# Fitting a minibinder to a phage terminase subunit

The target is a P27-family phage terminase small subunit from Lactiplantibacillus. The site centres on a helix near its N-terminus and the proline-containing loop leading into it, where small side chains sit among lysines and arginines.

Target sequence: MTIKGNEISQTPPKYLKATGRSMWTRLMPLIGGQLEESDRALVESYCFNYQLMREAYEDIKQNGIQYALYKIVMTPRGDIIDPNHFEGYKSNPATKTLSDATAKLNMLGQQLGLSPQSRAELAKLPKASDKEQSMAELLNGGDSIDF

Starting binder, 91 residues: MSLKKIKKKAKKLAKKGVKKGKKEMKENGDDHVMVKKPFTVDNYSVTVYVFVDEDDDDPDKVDEDSVYFDSDAEPVGDGDSDIVIRITPLN

Predicted starting complex, target first:
Amino acid sequence: MTIKGNEISQTPPKYLKATGRSMWTRLMPLIGGQLEESDRALVESYCFNYQLMREAYEDIKQNGIQYALYKIVMTPRGDIIDPNHFEGYKSNPATKTLSDATAKLNMLGQQLGLSPQSRAELAKLPKASDKEQSMAELLNGGDSIDF
Amino acid sequence: MSLKKIKKKAKKLAKKGVKKGKKEMKENGDDHVMVKKPFTVDNYSVTVYVFVDEDDDDPDKVDEDSVYFDSDAEPVGDGDSDIVIRITPLN
Repeated sequence: MTIKGNEISQTPPKYLKATGRSMWTRLMPLIGGQLEESDRALVESYCFNYQLMREAYEDIKQNGIQYALYKIVMTPRGDIIDPNHFEGYKSNPATKTLSDATAKLNMLGQQLGLSPQSRAELAKLPKASDKEQSMAELLNGGDSIDF
Repeated sequence: MSLKKIKKKAKKLAKKGVKKGKKEMKENGDDHVMVKKPFTVDNYSVTVYVFVDEDDDDPDKVDEDSVYFDSDAEPVGDGDSDIVIRITPLN
């Protein structure tokens, strides 16, 4: 935090929808001061995966975790015997999307310091705020702790 | 304080935010910008985030009724909205 070049822009990328943009506006007050423009791709990826997670969740909420499959049963001549023959269920693809996005959020969140362990690692670096104390700062800055 | 009151004031600020955003984009040569409009009503801090794109429609035709509410309980609203409203209780 001793160098002030290349501060990350507070404006989210154009391709995010409201959910991703909202996540961006939550993250920047918390971590933006610790990031540079070169870190922008991580924040974008986090916000986009959050958006995917929310979209997948809404699909599952509306449609369930599986779809009923039907087929048209016909004679060899093409006459319809049963236009709505039930064949079983197919998994909703949104279930995989939700799982994948959640896993990526966990990975990216650690890199961005959004977990307790990641925050402890980042607290070993100099901070702009004097009011915040961390375990890492106490361990690194306190000579009394060594003995 | 009702959500209607917050929505009404947020809509006014969103319209102003679009106009300010278009001006800022022209002055700075940016192709998109975020404009932040905070206000306080009753015991709530409210921030209106307006996302303005160079390719967007006329500011006077922006649908201020199409908004996304970002709250801790349950985010609701238009997922395609260019307007995000955050409501936070004051201490």

The structures and binding effects here are model predictions, not experimental findings.

The binder lays a four-stranded sheet against this site. Its Phe51 and Tyr68 provide aromatic packing, while its Asp70, Asp80 and Asp82 pair with the target's Arg26, Lys17 and Arg21. Every edit is to the binder, and each mutant is made from and compared with the best design so far, the current lead.

## The sheet and its neighbouring loops

With Thr47Phe, Gly79Asp and Arg86Phe on the binder, predicted affinity is far below the current lead's. In the lead, Thr47 on strand 2 has no lasting target contact, and the loop residue Gly79 makes a backbone hydrogen bond to the target's Ala18. Arg86, on strand 4, hydrogen-bonds to the target's Ser22 and Thr25. The mutant cannot be placed reliably, so its contacts are unknown.

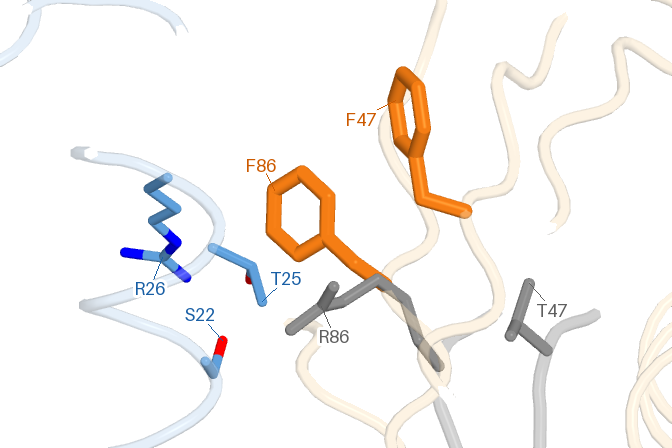
Arg86Phe and Thr47Phe, with old side chains in gray, new ones in orange and the target's Ser22, Thr25 and Arg26 in blue. The close-ups each come from a single predicted structure, whose polar contacts are dashed; the discussion ignores those that don't recur across predictions.

For Thr47Phe with Gly79Asp, computed affinity is greatly diminished. The binder keeps Arg86 yet still finds no dependable position, so losing that arginine cannot be the whole explanation.

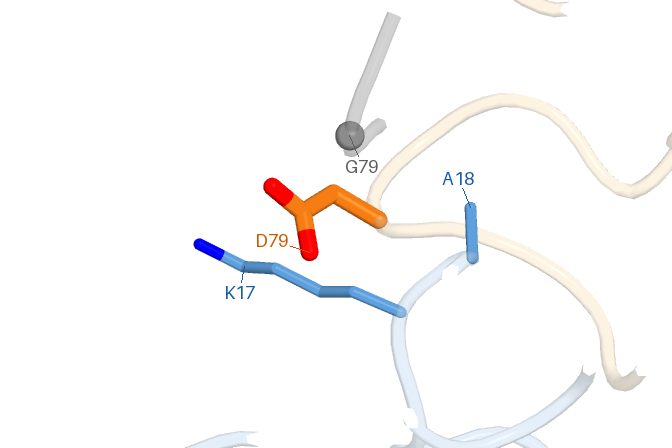
Gly79Asp laid onto the earlier pose, by the target's Lys17 and Ala18.

With Gly79Asp and Arg86Phe, predicted affinity falls. How this mutant sits is uncertain. Phenylalanine cannot reproduce arginine's side-chain hydrogen bonds to the target helix, which may contribute.

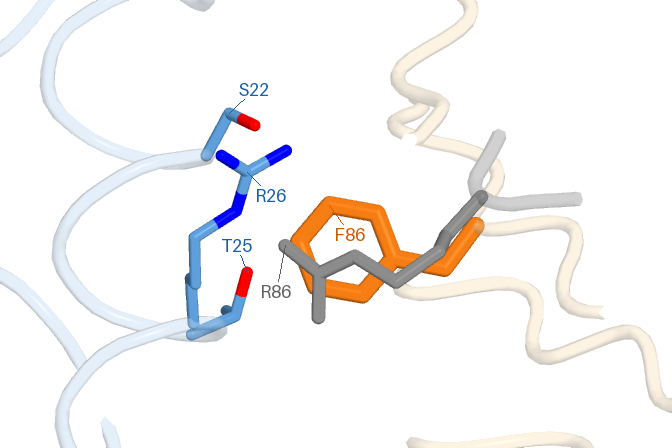
Arg86Phe beside the target's Ser22, Thr25 and Arg26.

Combining Thr40Val, Gly79Asp and Arg86Phe is expected to leave the binder far less able to bind. Thr40, on strand 1, has no regular partner on the target, and the mutant has no clear binding mode. The contacts do not explain the deeper drop.

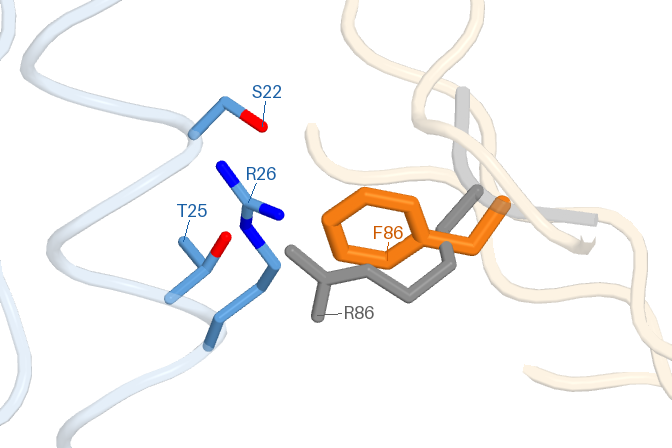
The target's Ser22, Thr25 and Arg26 around Arg86Phe.

Carrying Phe51Trp, Glu74Ile and Ser81Asp, the binder is predicted to bind much less readily. In the lead, Phe51 on strand 2 rests against the target's Pro12 and Arg21. Among the binder's loop residues, Glu74 pairs with target Lys61, and Ser81 grazes target Ala18 and Arg21. No convincing complex emerges, perhaps because of the larger ring or the lost salt bridge.

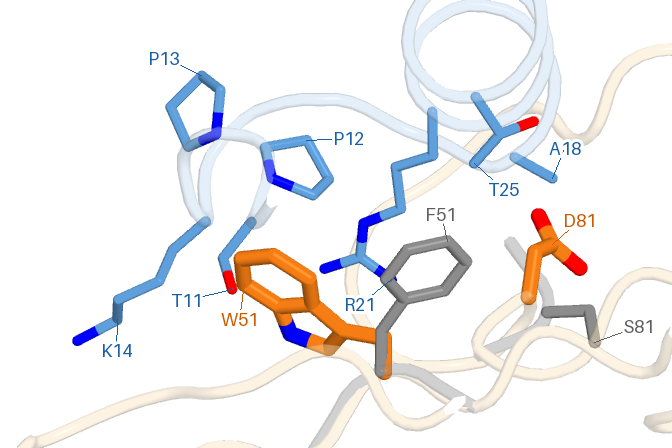
Phe51Trp and Ser81Asp laid onto the earlier pose, near the target's Pro12, Ala18 and Arg21.

Thr47Phe alone makes modelled binding much weaker. The binder's placement becomes uncertain, although the threonine had no steady contact to lose. A bulky ring here may disturb the sheet or its approach to the target.

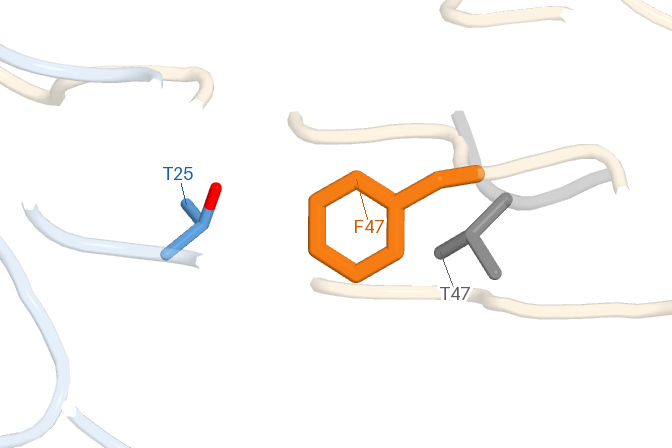
Thr47Phe overlaid on the earlier pose, with the target's Thr25.

The Asp31Asn and Tyr68Asp mutant has sharply decreased predicted affinity. The binder's loop residue Asp31 only brushes target Lys14, but Tyr68 on strand 3 covers target Ala18, Thr19 and Ser22. A short, charged aspartate probably cannot replace that broad surface, though there is no trustworthy pose to check.

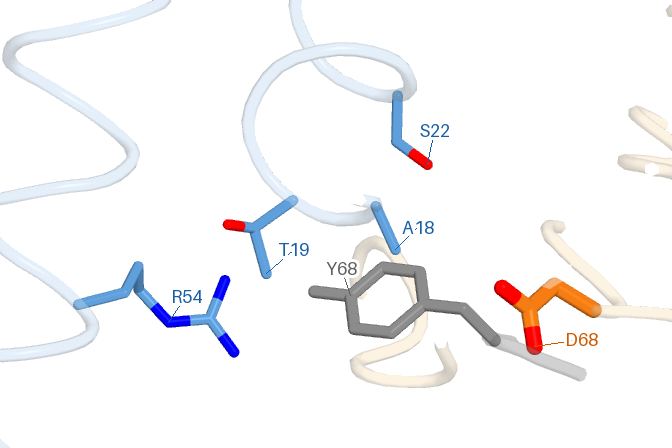
Tyr68Asp with the target's Ala18, Thr19, Ser22 and Arg54.

## The first strand and its surroundings

For His32Phe with Thr40Val, predicted affinity improves over the current lead. On strand 1, His32 lay against the target's Thr11 and Lys14 and hydrogen-bonded to its Pro12 backbone. Phe32 gives up that bond but extends the packing to target Arg21, whose long side chain offers a good surface for a ring. Val40 gains packing and a backbone hydrogen bond with Leu138 in the target's C-terminal tail.

The binder also shifts. Its Lys9 pairs with target Asp143 and its Leu13 meets target Ile145 and Phe147, while its Met34 loses a backbone bond to target Thr11 and its Glu74 leaves target Lys61. Neither edit can take sole credit, and both enter the current lead.

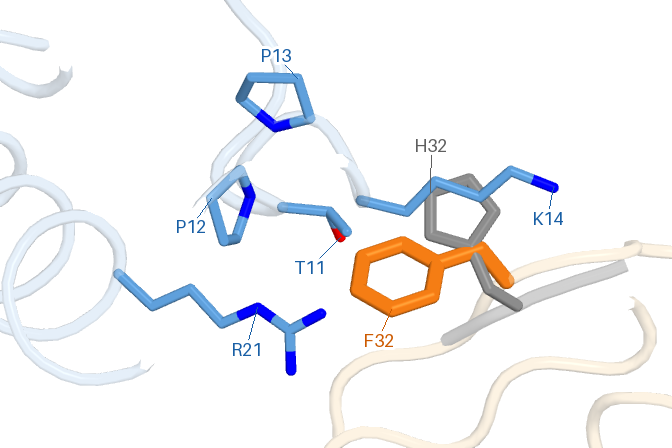
His32Phe near the target's Thr11, Pro12, Lys14 and Arg21, with the old binder laid onto the new pose.

With Lys16His, Phe51Asp and Asp53Gln, computed affinity falls steeply. Lys16, on the binder's helix, only skims the target's tail. The strand 2 edits remove more: the ring against target Pro12 and Arg21, and the charge now paired with target Lys14. Either loss could explain why no reliable complex appears.

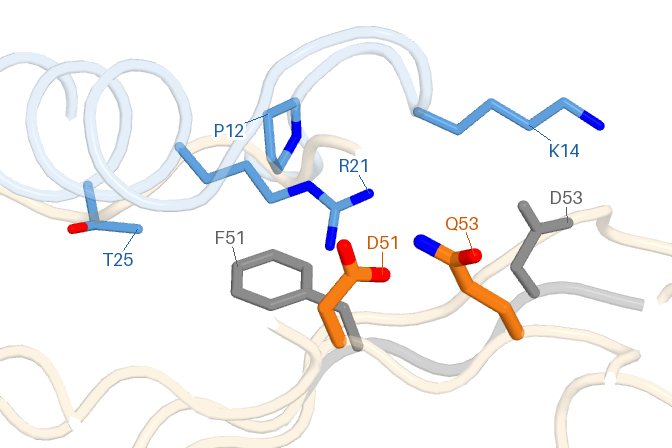
Phe51Asp and Asp53Gln laid onto the earlier pose, by the target's Pro12, Lys14 and Arg21.

Phe51Ile is expected to leave the binder far less able to bind. Isoleucine is still hydrophobic, yet the mutant has no well-defined pose. The target's Pro12 and Arg21 seem to favor a flat ring of phenylalanine's size, a reading that also fits the tryptophan and aspartate mutants.

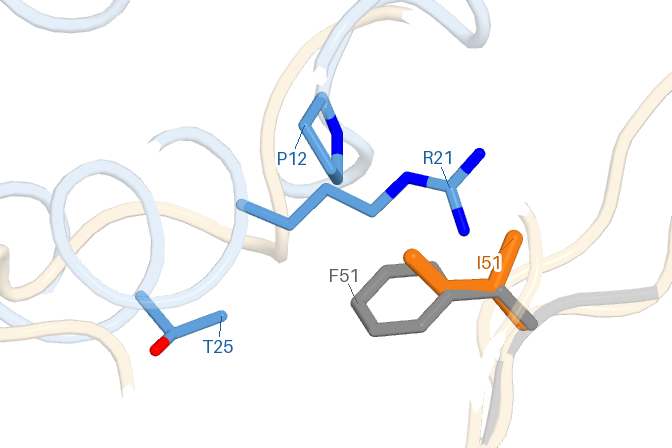
Phe51Ile overlaid on the earlier pose, with the target's Pro12, Arg21 and Thr25.

Given Lys36Pro and Asp70Asn, the binder is modelled as binding much less readily. In the lead, Lys36 hardly reaches target Phe147, while Asp70 on strand 3 hydrogen-bonds to target Ser22 and pairs with target Arg26. Proline may distort strand 1, and asparagine lacks the charge for a salt bridge, but the mutant's placement is unresolved.

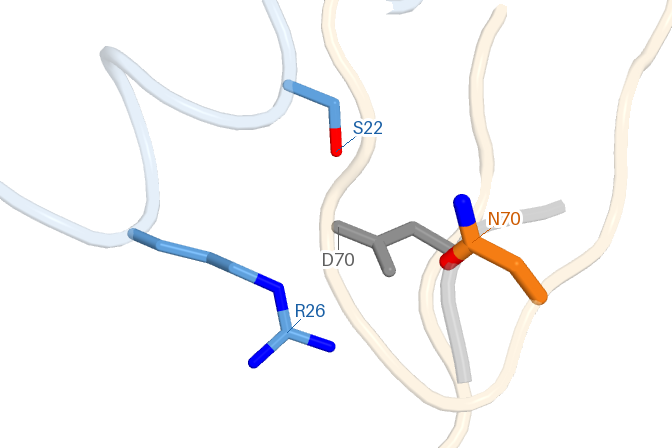
Asp70Asn laid onto the earlier pose, beside the target's Ser22 and Arg26.

Together, Phe32Leu, Met34Arg and Gly79Pro make predicted binding much weaker. Leucine removes the ring facing target Thr11, Lys14 and Arg21, and arginine puts a charge where methionine lay against target Gln10 and Thr11. Proline may upset the loop's backbone bond to target Ala18. With no credible pose, any of these could be responsible.

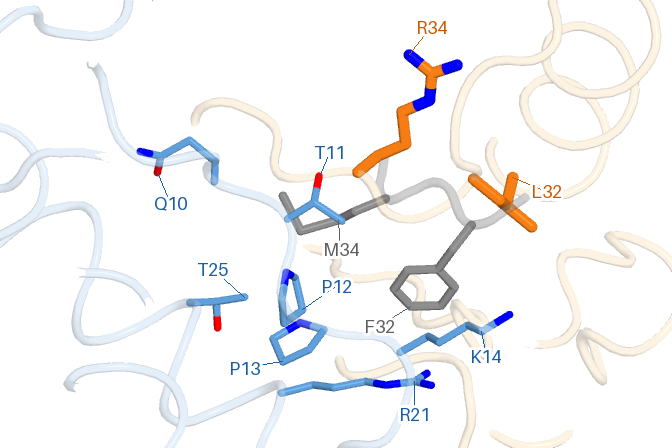
Phe32Leu and Met34Arg laid onto the earlier pose, near the target's Gln10, Thr11, Lys14 and Arg21.

The Lys16Glu, Phe39Tyr and Val40Ala mutant has decreased computed affinity. All three positions let go of the target's tail, where Phe39 had touched target Ile145 and Val40 target Leu138. The binder's Lys9 and Leu13 lose tail contacts too, though its Val84 gains target Ala18. This suggests that holding the tail helps.

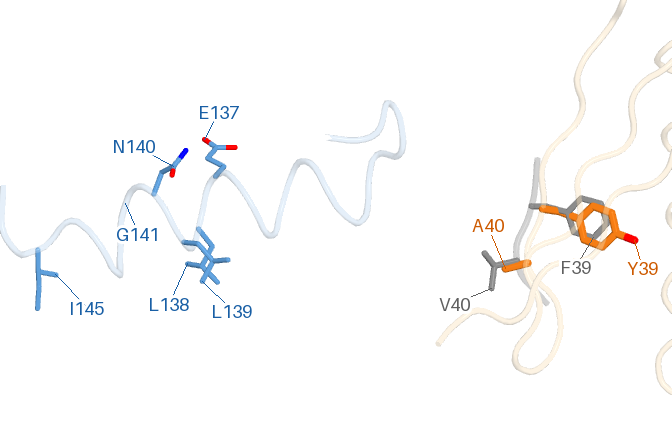
Phe39Tyr and Val40Ala with the target's Glu137 through Gly141 and Ile145.

## Along the target helix

For Val84Ile, predicted affinity improves. In the current lead, Val84 on strand 4 sits against the target's Ser22, whereas isoleucine also reaches its Ala18 and Arg21. The extra carbon probably fills spare room while keeping the branched shape that suits a strand. This mutant becomes the current lead.

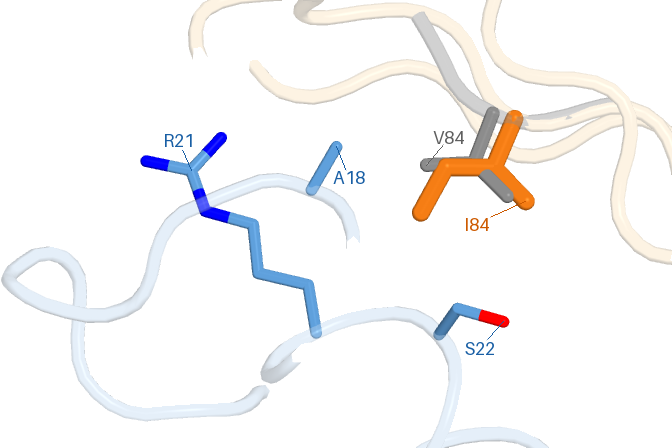
Val84Ile with the target's Ala18, Arg21 and Ser22.

With Arg86Phe alone, modelled affinity falls. The ring lies against the target's Ser22 and Arg26, but arginine's hydrogen bonds to target Thr25 and the Ser22 backbone are gone. Those bonds appear to be worth more than relief from the nearby positive charge of target Arg26.

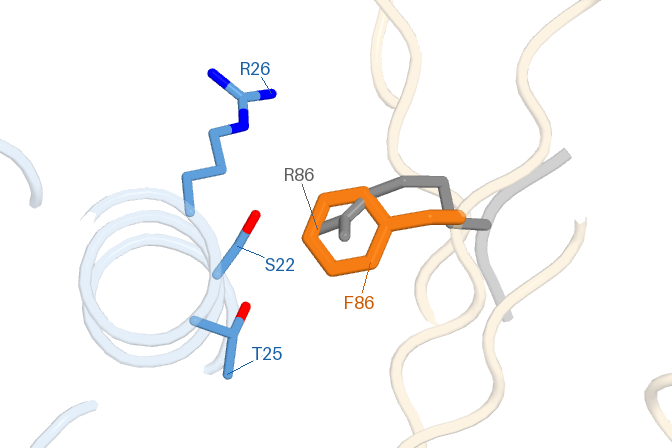
Arg86Phe facing the target's Ser22, Thr25 and Arg26.

Phe32Glu, Tyr68Thr and Asp82Tyr are expected to leave the binder far less able to bind. They remove the ring against target Thr11, Lys14 and Arg21, the ring over target Ala18 and Thr19, and the loop charge paired with target Arg21. The mutant cannot be positioned with confidence, and the effects cannot be separated.

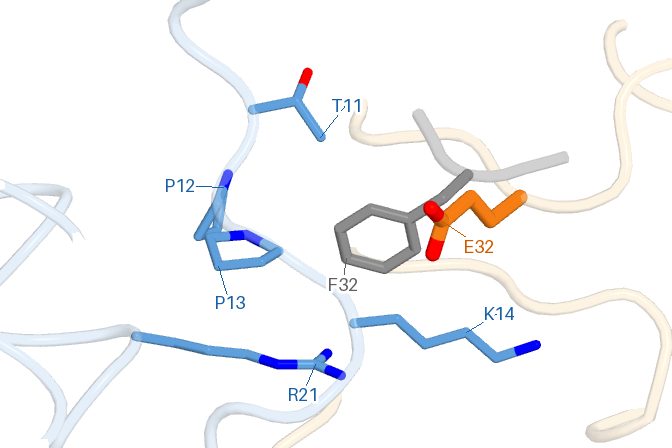
Phe32Glu near the target's Thr11, Pro12, Lys14 and Arg21.

Carrying Asp70Glu and Arg86Phe, the binder is predicted to bind less readily. Glutamate preserves the hydrogen bond to target Ser22 and the salt bridge to target Arg26. The binder's Phe86 again offers packing without hydrogen bonds, making it the likelier cause.

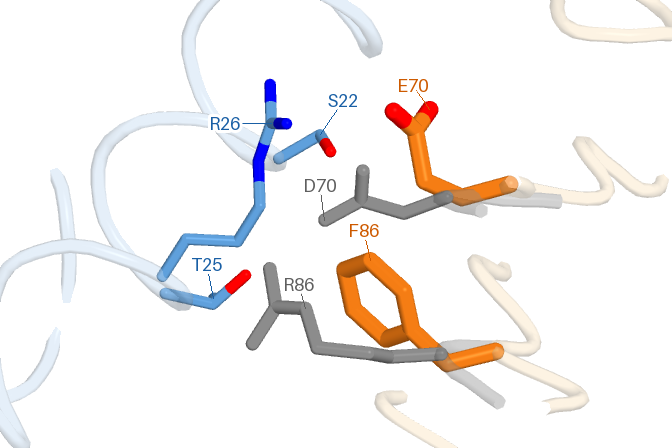
Arg86Phe and Asp70Glu with the target's Ser22, Thr25 and Arg26.

Asp70Glu alone leaves computed binding about the same. Glutamate keeps the bond to target Ser22 but loses the salt bridge to target Arg26 as the pose shifts. The binder's Met34 gains target Pro12, while its Lys9 and Leu13 lose tail contacts. These changes may roughly cancel, and the edit is not kept.

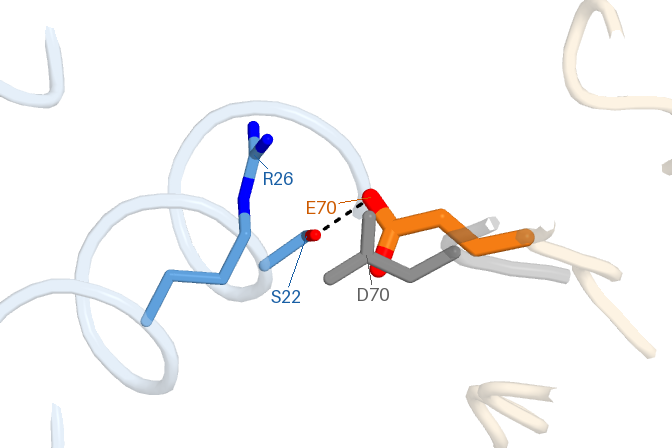
Asp70Glu beside the target's Ser22 and Arg26.

With Pro38Val, Asp70Glu and Gly79Asp on the binder, predicted affinity increases. Asp79 keeps glycine's backbone bond to target Ala18, leans on target Lys17, and adds hydrogen bonds to the target's Ala18 and Thr19 backbone and Thr19 side chain. Aspartate suits the exposed amides at the start of a helix, which may outweigh repulsion from target Glu55. The binder's Glu70 holds target Ser22 and Arg26, as aspartate did.

On strand 1, Val38 loses proline's contacts with target Gln133 and Leu138. The grip on the tail rearranges: the binder's Lys9 and Leu13 lose contacts, while its Glu24 and Val35 meet target Ile145 and its Lys36 bonds to that residue's backbone. All three edits are kept, with no single one proven responsible. Earlier Gly79Asp mutants always included Thr47Phe or Arg86Phe, each unfavorable alone, which may have masked any benefit.

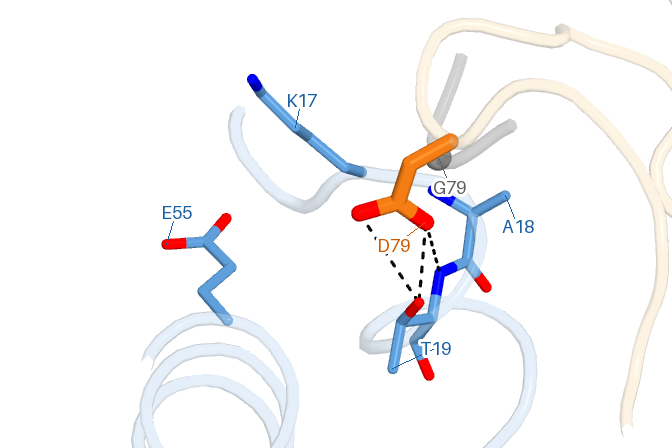
Gly79Asp with the target's Lys17, Ala18, Thr19 and Glu55.

## The whole interface

The best design carries His32Phe, Pro38Val, Thr40Val, Asp70Glu, Gly79Asp and Val84Ile. It is predicted to bind far better than the start, through a confidently modelled interface.

Final sequence: MSLKKIKKKAKKLAKKGVKKGKKEMKENGDDFVMVKKVFVVDNYSVTVYVFVDEDDDDPDKVDEDSVYFESDAEPVGDDDSDIIIRITPLN

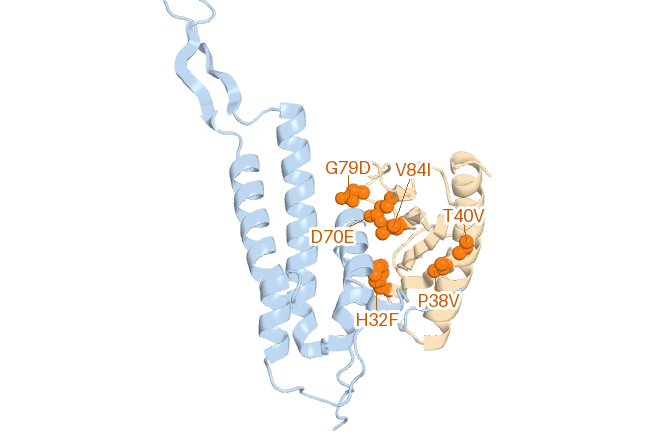
The final complex, with the target in pale blue, the binder in pale orange and side chains that differ from the start as orange spheres.

The predictions favor close-fitting aromatic and hydrophobic side chains across the binder's sheet. Phe51 against target Pro12 and Arg21, and Ile84 against the target helix, have the clearest support because single edits test them. The binder's Phe32 and Tyr68 extend that surface, though their evidence comes from combined edits.

Around this patch, the favored binder answers positive charges with acids: Asp53 for target Lys14, Asp80 for target Lys17, Asp82 for target Arg21, Glu74 for target Arg54, and either acid at position 70 for target Arg26. Its Asp79 hydrogen-bonds to the start of the target helix, and its Arg86 to residues further along. Its Val35 side chain and Lys36 backbone help hold the target's Ile145 and Phe147.

The predictions argue against phenylalanine at binder positions 47 and 86 and against replacing Phe51, even with another hydrophobic residue. They also disfavor combinations that strip away the interface's rings, remove its paired acids or release the target's tail.